User: The target is a type II toxin-antitoxin system RelE family toxin from Vulcanisaeta.

Target sequence: MSEYSVRFTRKAKKTLDNLPNDVRNRILARINELIINPICEKRLKGRLERLCRMRIGDYRVVYLIDHENQVVVIIDIGKRENIYDRL

Starting minibinder: DPSSEEEYVDKGFDDYIFISNVAVEELKKEAKKKGFSDEEYEKKYKKVLDKATKFWLKQLLNNEKELTKKEIRKKVRKKVKKLLQ

The two are predicted to dock like this:
Amino acid sequence: MSEYSVRFTRKAKKTLDNLPNDVRNRILARINELIINPICEKRLKGRLERLCRMRIGDYRVVYLIDHENQVVVIIDIGKRENIYDRL
Amino acid sequence: DPSSEEEYVDKGFDDYIFISNVAVEELKKEAKKKGFSDEEYEKKYKKVLDKATKFWLKQLLNNEKELTKKEIRKKVRKKVKKLLQ
Repeated sequence: MSEYSVRFTRKAKKTLDNLPNDVRNRILARINELIINPICEKRLKGRLERLCRMRIGDYRVVYLIDHENQVVVIIDIGKRENIYDRL
Repeated sequence: DPSSEEEYVDKGFDDYIFISNVAVEELKKEAKKKGFSDEEYEKKYKKVLDKATKFWLKQLLNNEKELTKKEIRKKVRKKVKKLLQ
């Protein structure tokens, strides 16, 4: 039985490290749940349909589940407007 | 000389958007040349997005040196053309 690992983009890691401790810990707890049960809670739209999103308070976490390599990649962490406006 | 002068900022999301845009641009060129039906275009679109996503993942997961936008465009176009031949 293989375990999923987690990887962060540089931007996502930097954002995570700069969050207040309470918010960071809540996001880390949700990521830990995700690597135990790797499901896509909500797919993004259009060109981003391979990507998934979860919400923690006012923050969104964009991620990709790569079942082939058994890794969850945390792509971006931010408030709603920063993520959706890039398209 | 892109290897010696460029500082590539890895934004993650911006890279994914750029790579997918390059891939879809190439798909549109090939669709026009070959006259894809709407049905074939949608099938190829999904495959092209999968290829772009895998390319992006390899750059991220393998800790490879950062590529410039010019290098990315060249490599992605080549992969899409091969996929569609």

Expert: All structures and binding outcomes discussed here are computed predictions, with nothing measured.

User: What does N21→D do in the binder's second helix?

Expert: It is predicted to be advantageous. N21 hydrogen-bonds to target R47 and rests against it. Aspartate keeps the packing and forms a salt bridge, so charge pairing probably explains the gain. Binder Y45 also gains a hydrogen bond to the R47 backbone, while binder V24 loses contact with R47. This variant becomes the working design.

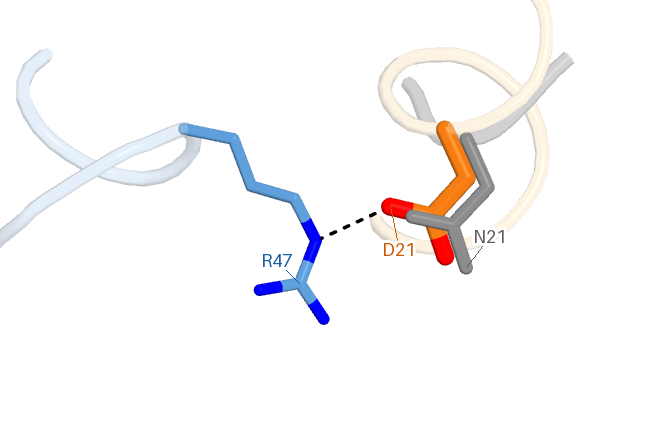
N21→D beside target R47, with the old side chain gray, the new one orange and target residues blue. Each close-up shows one of several predicted models, with close polar atoms joined by dashes; the description keeps to bonds found in a majority of the models.

User: And D10→A, in a binder loop?

Expert: It is predicted to be tolerated, with no real change. D10 pairs with target R10 in the starting model, but only grazes target R10 and K11 in the working design. Alanine makes no lasting contact, apparently giving up little. D10 stays.

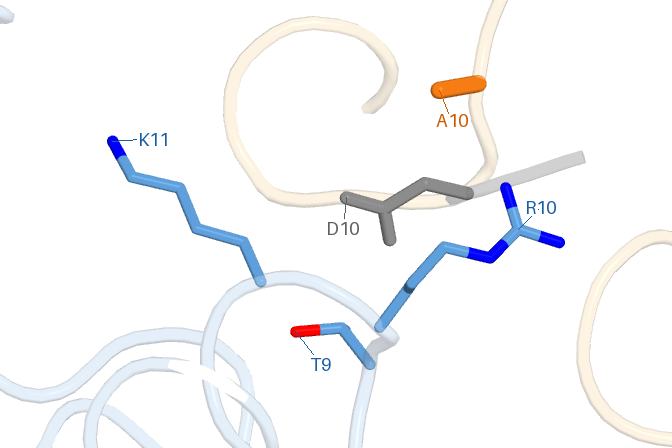
D10→A near target T9, R10 and K11.

User: What about Y16→W in the second helix?

Expert: The calculation strongly disfavors it. Y16 lies against target L48 and L51, whereas the tryptophan variant cannot be placed reliably. The larger ring may not fit this hydrophobic patch.

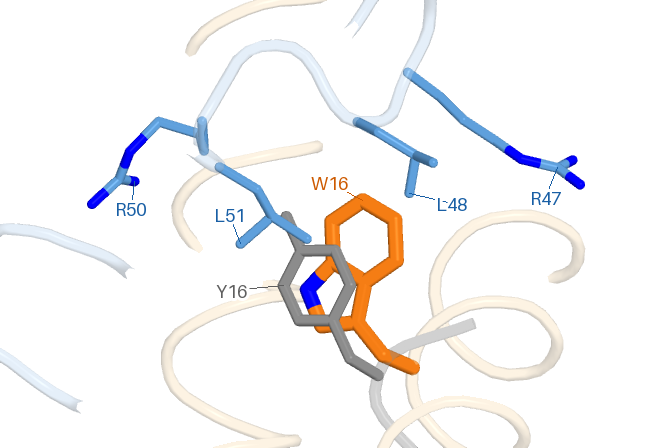
Y16→W with target L48 and L51.

User: How does E5→W fare in the first helix?

Expert: The modelled interface deteriorates. Neither side chain touches the target consistently. Binder W56 loses contact with target V73, but the contacts do not explain how position 5 would cause that.

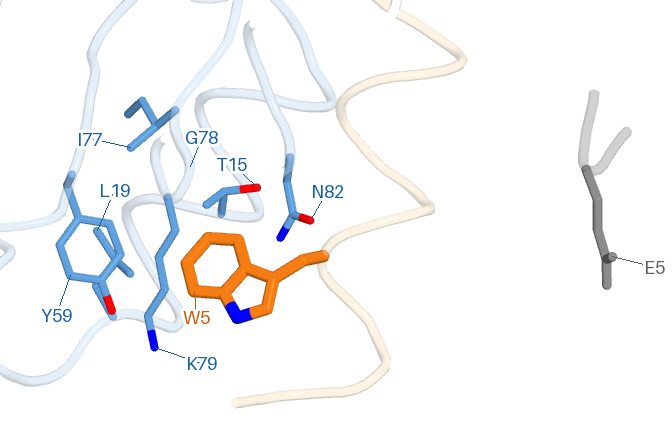
E5→W near target T15, L19 and Y59, with the old binder laid onto the new pose.

User: What happens with Y16→K + D21→S + Y45→S + L49→T, across the second and third helices?

Expert: The combination is predicted to be severely damaging. In the working design, Y16 meets target L48 and L51, D21 and Y45 bond to target R47, and L49 rests on target R47 and E49. With these replaced, no dependable binding arrangement emerges, and the blame cannot be divided among the substitutions.

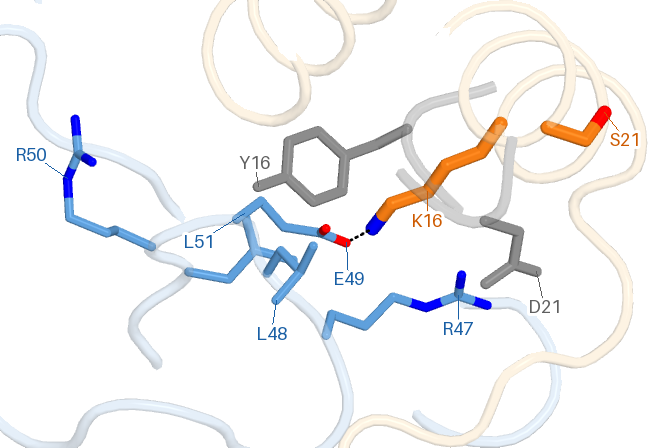
Y16→K + D21→S with target R47, L48 and L51.

User: And S20→M in the second helix?

Expert: The modelled interface improves greatly. Serine hardly reaches target R47, while methionine packs against it, and binder I17 gains contact with target L48. Arginine has a nonpolar stem below its charged tip, which a long, flexible hydrophobic side chain plausibly covers well. M20 joins D21 in the working design.

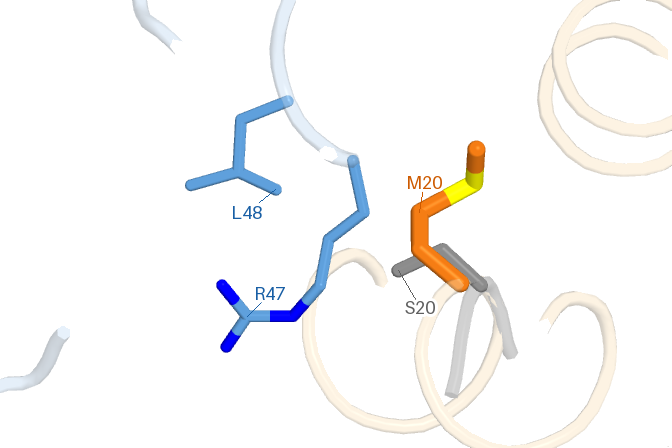
S20→M beside target R47 and L48.

User: What does T53→I do in the third helix?

Expert: It is strongly disfavored by the calculation. Threonine sits against target L64, but isoleucine meets target R50 instead. Binder M20 and Y45 lose their contacts with target R47, and binder K46 loses its salt bridge to target E49. The extra bulk may unsettle the fit along this target loop.

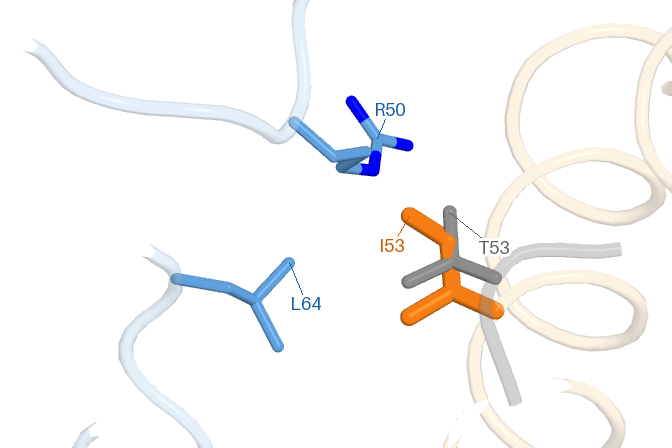
T53→I with target R50 and L64.

User: How about I17→R + M20→E + L57→A + L60→K, in the second and third helices?

Expert: The modelled interface deteriorates sharply, and the binder sits differently. Position 17 trades packing on target L48 for contact with the like-charged target R47, while position 20 trades packing on R47 for a salt bridge. A57 only skims the target where leucine rested on L64 and D66, and position 60 moves from target R7 and V73 to T9 and R10. Lost hydrophobic packing is a plausible cause, though no substitution is isolated.

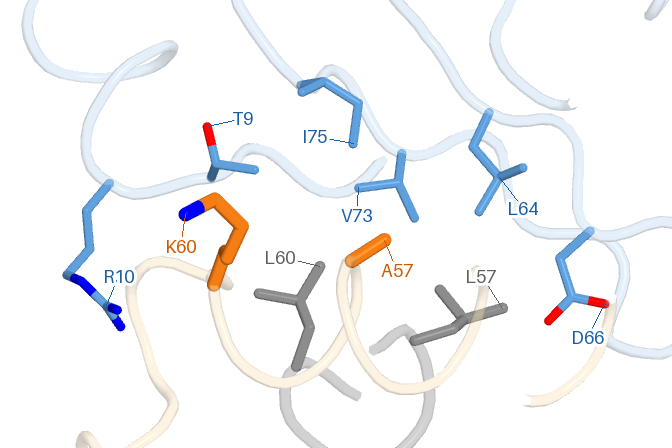
L57→A + L60→K with target T9, R10, L64, D66 and V73.

User: What of Y16→Q in the second helix?

Expert: It is predicted to be highly damaging. The binder no longer has a reliable placement, suggesting that a flexible polar amide cannot replace the tyrosine ring against target L48 and L51.

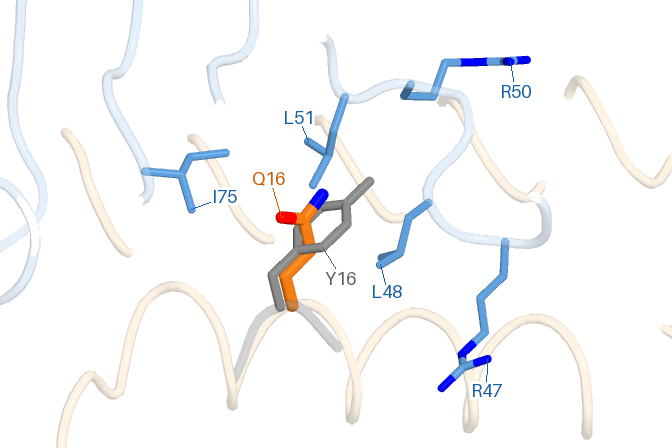
Y16→Q near target L48, L51 and I75.

User: And K46→D in the third helix?

Expert: The modelled interface fares about the same. Lysine's salt bridge to target E49 gives way to like charges close together, but aspartate pairs with target R50 and keeps the backbone hydrogen bond to it. Binder K54 also gains a salt bridge to target E68. These effects may cancel, and K46 stays.

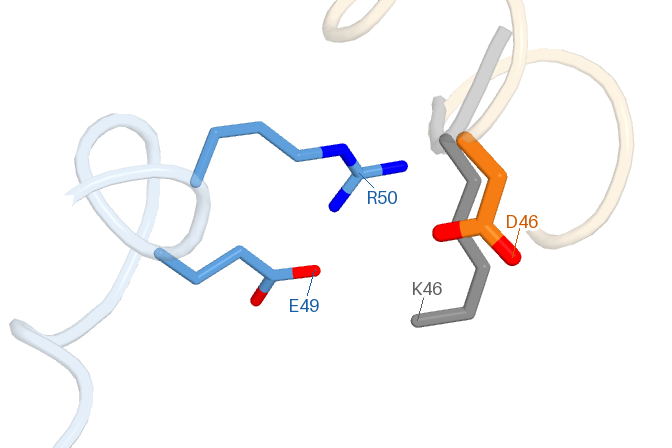
K46→D beside target E49 and R50.

User: What does Y16→A do in the second helix?

Expert: The calculation heavily disfavors it. Where tyrosine covers target L48 and L51, alanine only brushes L48, and the binder shifts. Binder W56, L57 and L60 find new contacts, but binder F13 loses target I75 and R86, and binder D14 loses its salt bridge to R86. The ring seems to help set the binder's position.

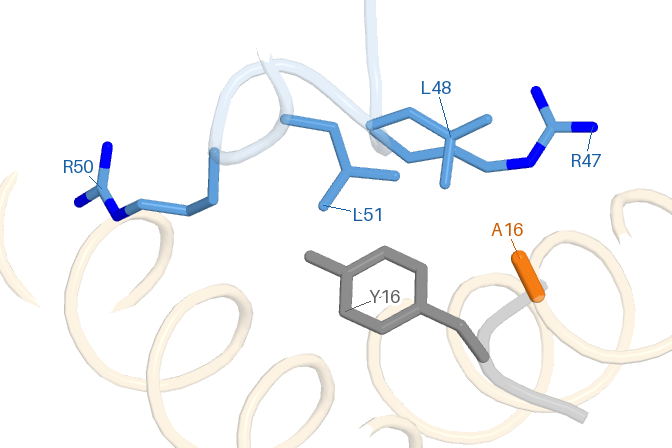
Y16→A with target L48 and L51.

User: How does L57→K fare in the third helix?

Expert: It is predicted to be damaging. Lysine keeps leucine's contacts with target L64 and D66 and adds a salt bridge to D66. However, binder L60 slips from target V73 to T9, and binder F13 loses target R86. The new charge pair may not repay these shifts and the cost of putting a charge beside L64.

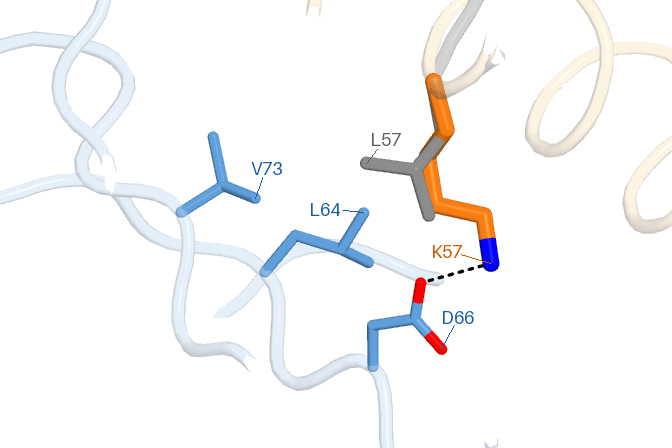
L57→K near target L64, D66 and V73.

User: What about W56→I in the same helix?

Expert: The modelled interface deteriorates. Tryptophan spans target T9, V73 and I75, while isoleucine makes no stable contact. Binder F13 gains contacts, but binder T53, L57 and L60 each lose packing. Isoleucine is probably too short to reach this strand surface.

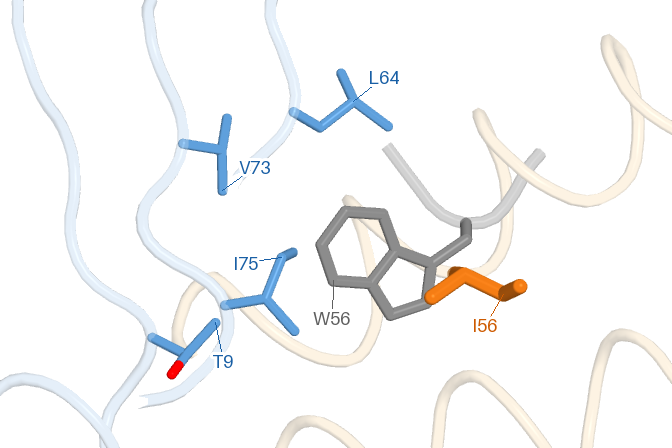
W56→I with target T9, V73 and I75.

User: And W56→F?

Expert: It is disfavored by the calculation. Phenylalanine keeps target I75 and meets L64, but gives up T9 and V73. An aromatic ring alone seems insufficient, and tryptophan's breadth probably matters.

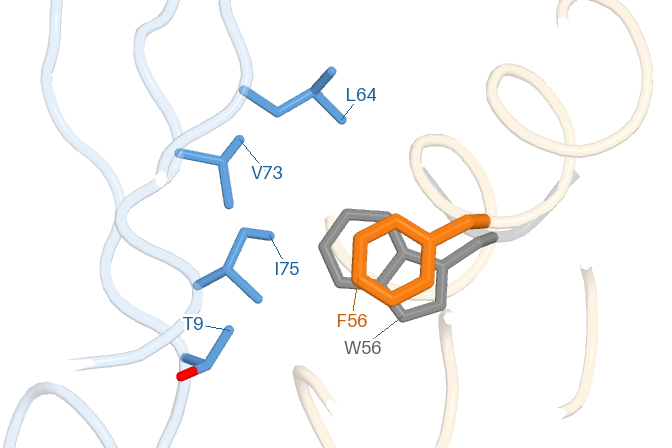
W56→F with target T9, L64, V73 and I75.

User: What does L49→K do in the third helix?

Expert: This substitution is predicted to be damaging. Like leucine, lysine lies against target R47 and E49. It adds a salt bridge to E49, but binder K46 loses its own, so the variant may simply relocate a charge pair while sacrificing a hydrophobic side chain.

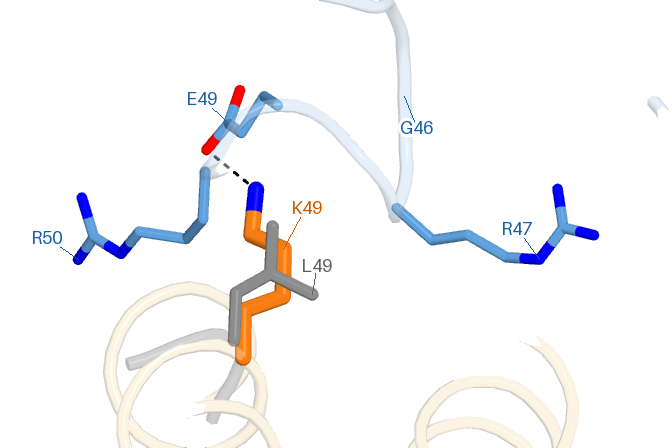
L49→K beside target R47, E49 and R50.

User: What happens with Y16→L + Y45→Q + K46→N + L57→K, across the second and third helices?

Expert: The calculation strongly disfavors it. The original residues touch the target's R47 to L51 loop, L64 and D66, while the variant has no trustworthy placement from which to read contacts. The result fits the earlier sensitivity of binder positions 16 and 57 without singling out either.

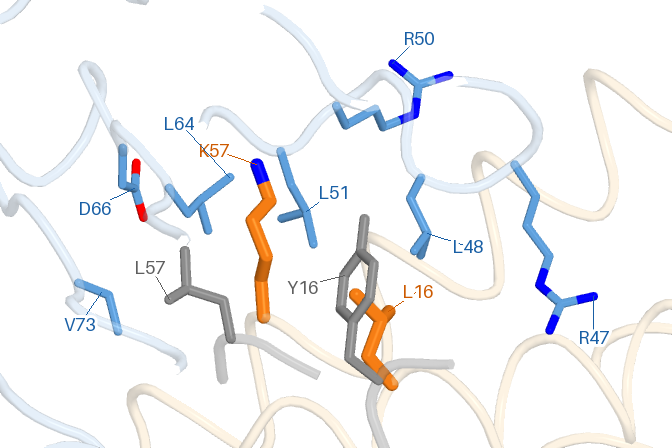
Y16→L + L57→K with target L48, L51, L64 and D66.

User: And F13→L + K46→Q + K54→R + L60→F, in the same helices?

Expert: Together they are predicted to be advantageous. L13 covers less than phenylalanine but keeps target I75 and D76. Q46 replaces the salt bridge to target E49 with hydrogen bonds to E49 and R50. Where K54 scarcely reaches target E68, R54 forms salt bridges to D66 and E68. L60 meets target R7 and V73, and F60 spreads over F8 and T9 as well. Binder M20 gains target L48, while binder D21 loses its packing on target R47 but keeps the salt bridge. No substitution can take the credit alone, and all enter the working design.

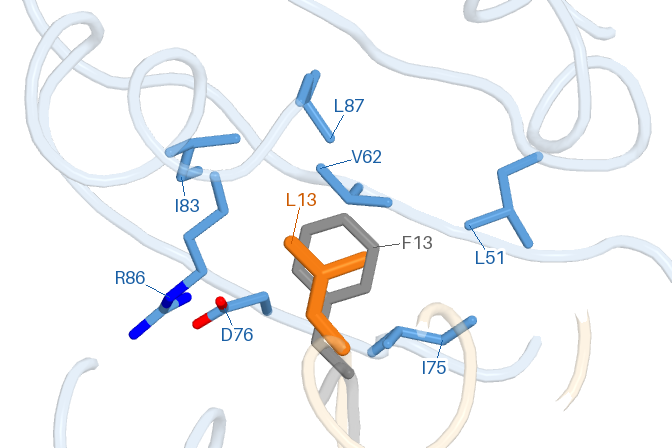
F13→L near target L51, I75, D76 and R86.

User: Which design comes out best overall?

Expert: The one carrying F13→L + S20→M + N21→D + K46→Q + K54→R + L60→F. The calculation strongly favors it over the start, and its interface is modelled with confidence.

Final sequence: DPSSEEEYVDKGLDDYIFIMDVAVEELKKEAKKKGFSDEEYEKKYQKVLDKATRFWLKQFLNNEKELTKKEIRKKVRKKVKKLLQ

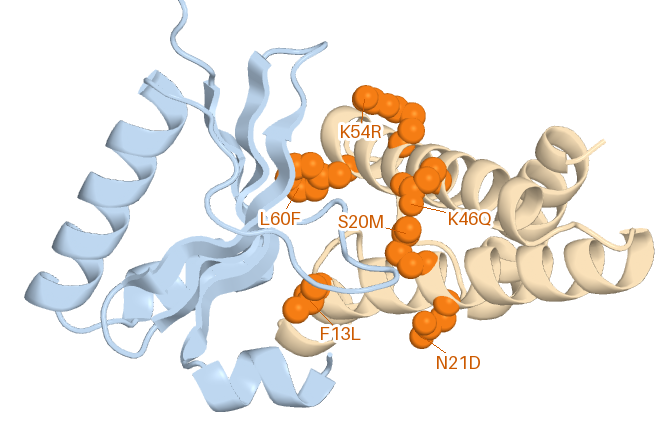
The whole final complex, with the target pale blue, the binder pale orange and side chains that differ from the start as orange spheres.

User: What does this target want from a binder?

Expert: Along the target's R47 to L51 loop, the predictions favor tyrosine at binder position 16 against the leucines, with a long hydrophobic side chain at 20 and an acid at 21 beside R47. On the target's strands, they favor broad W56, nonpolar L57 and compact T53. Binder L13, polar Q46, basic R54 and aromatic F60 are favored as a group, while position 10 tolerates alanine and position 46 a charge reversal.

The predictions argue against the tested replacements of binder Y16, a smaller side chain at 56, isoleucine at 53, and lysine in place of leucine at 49 or 57, even though each lysine forms a salt bridge.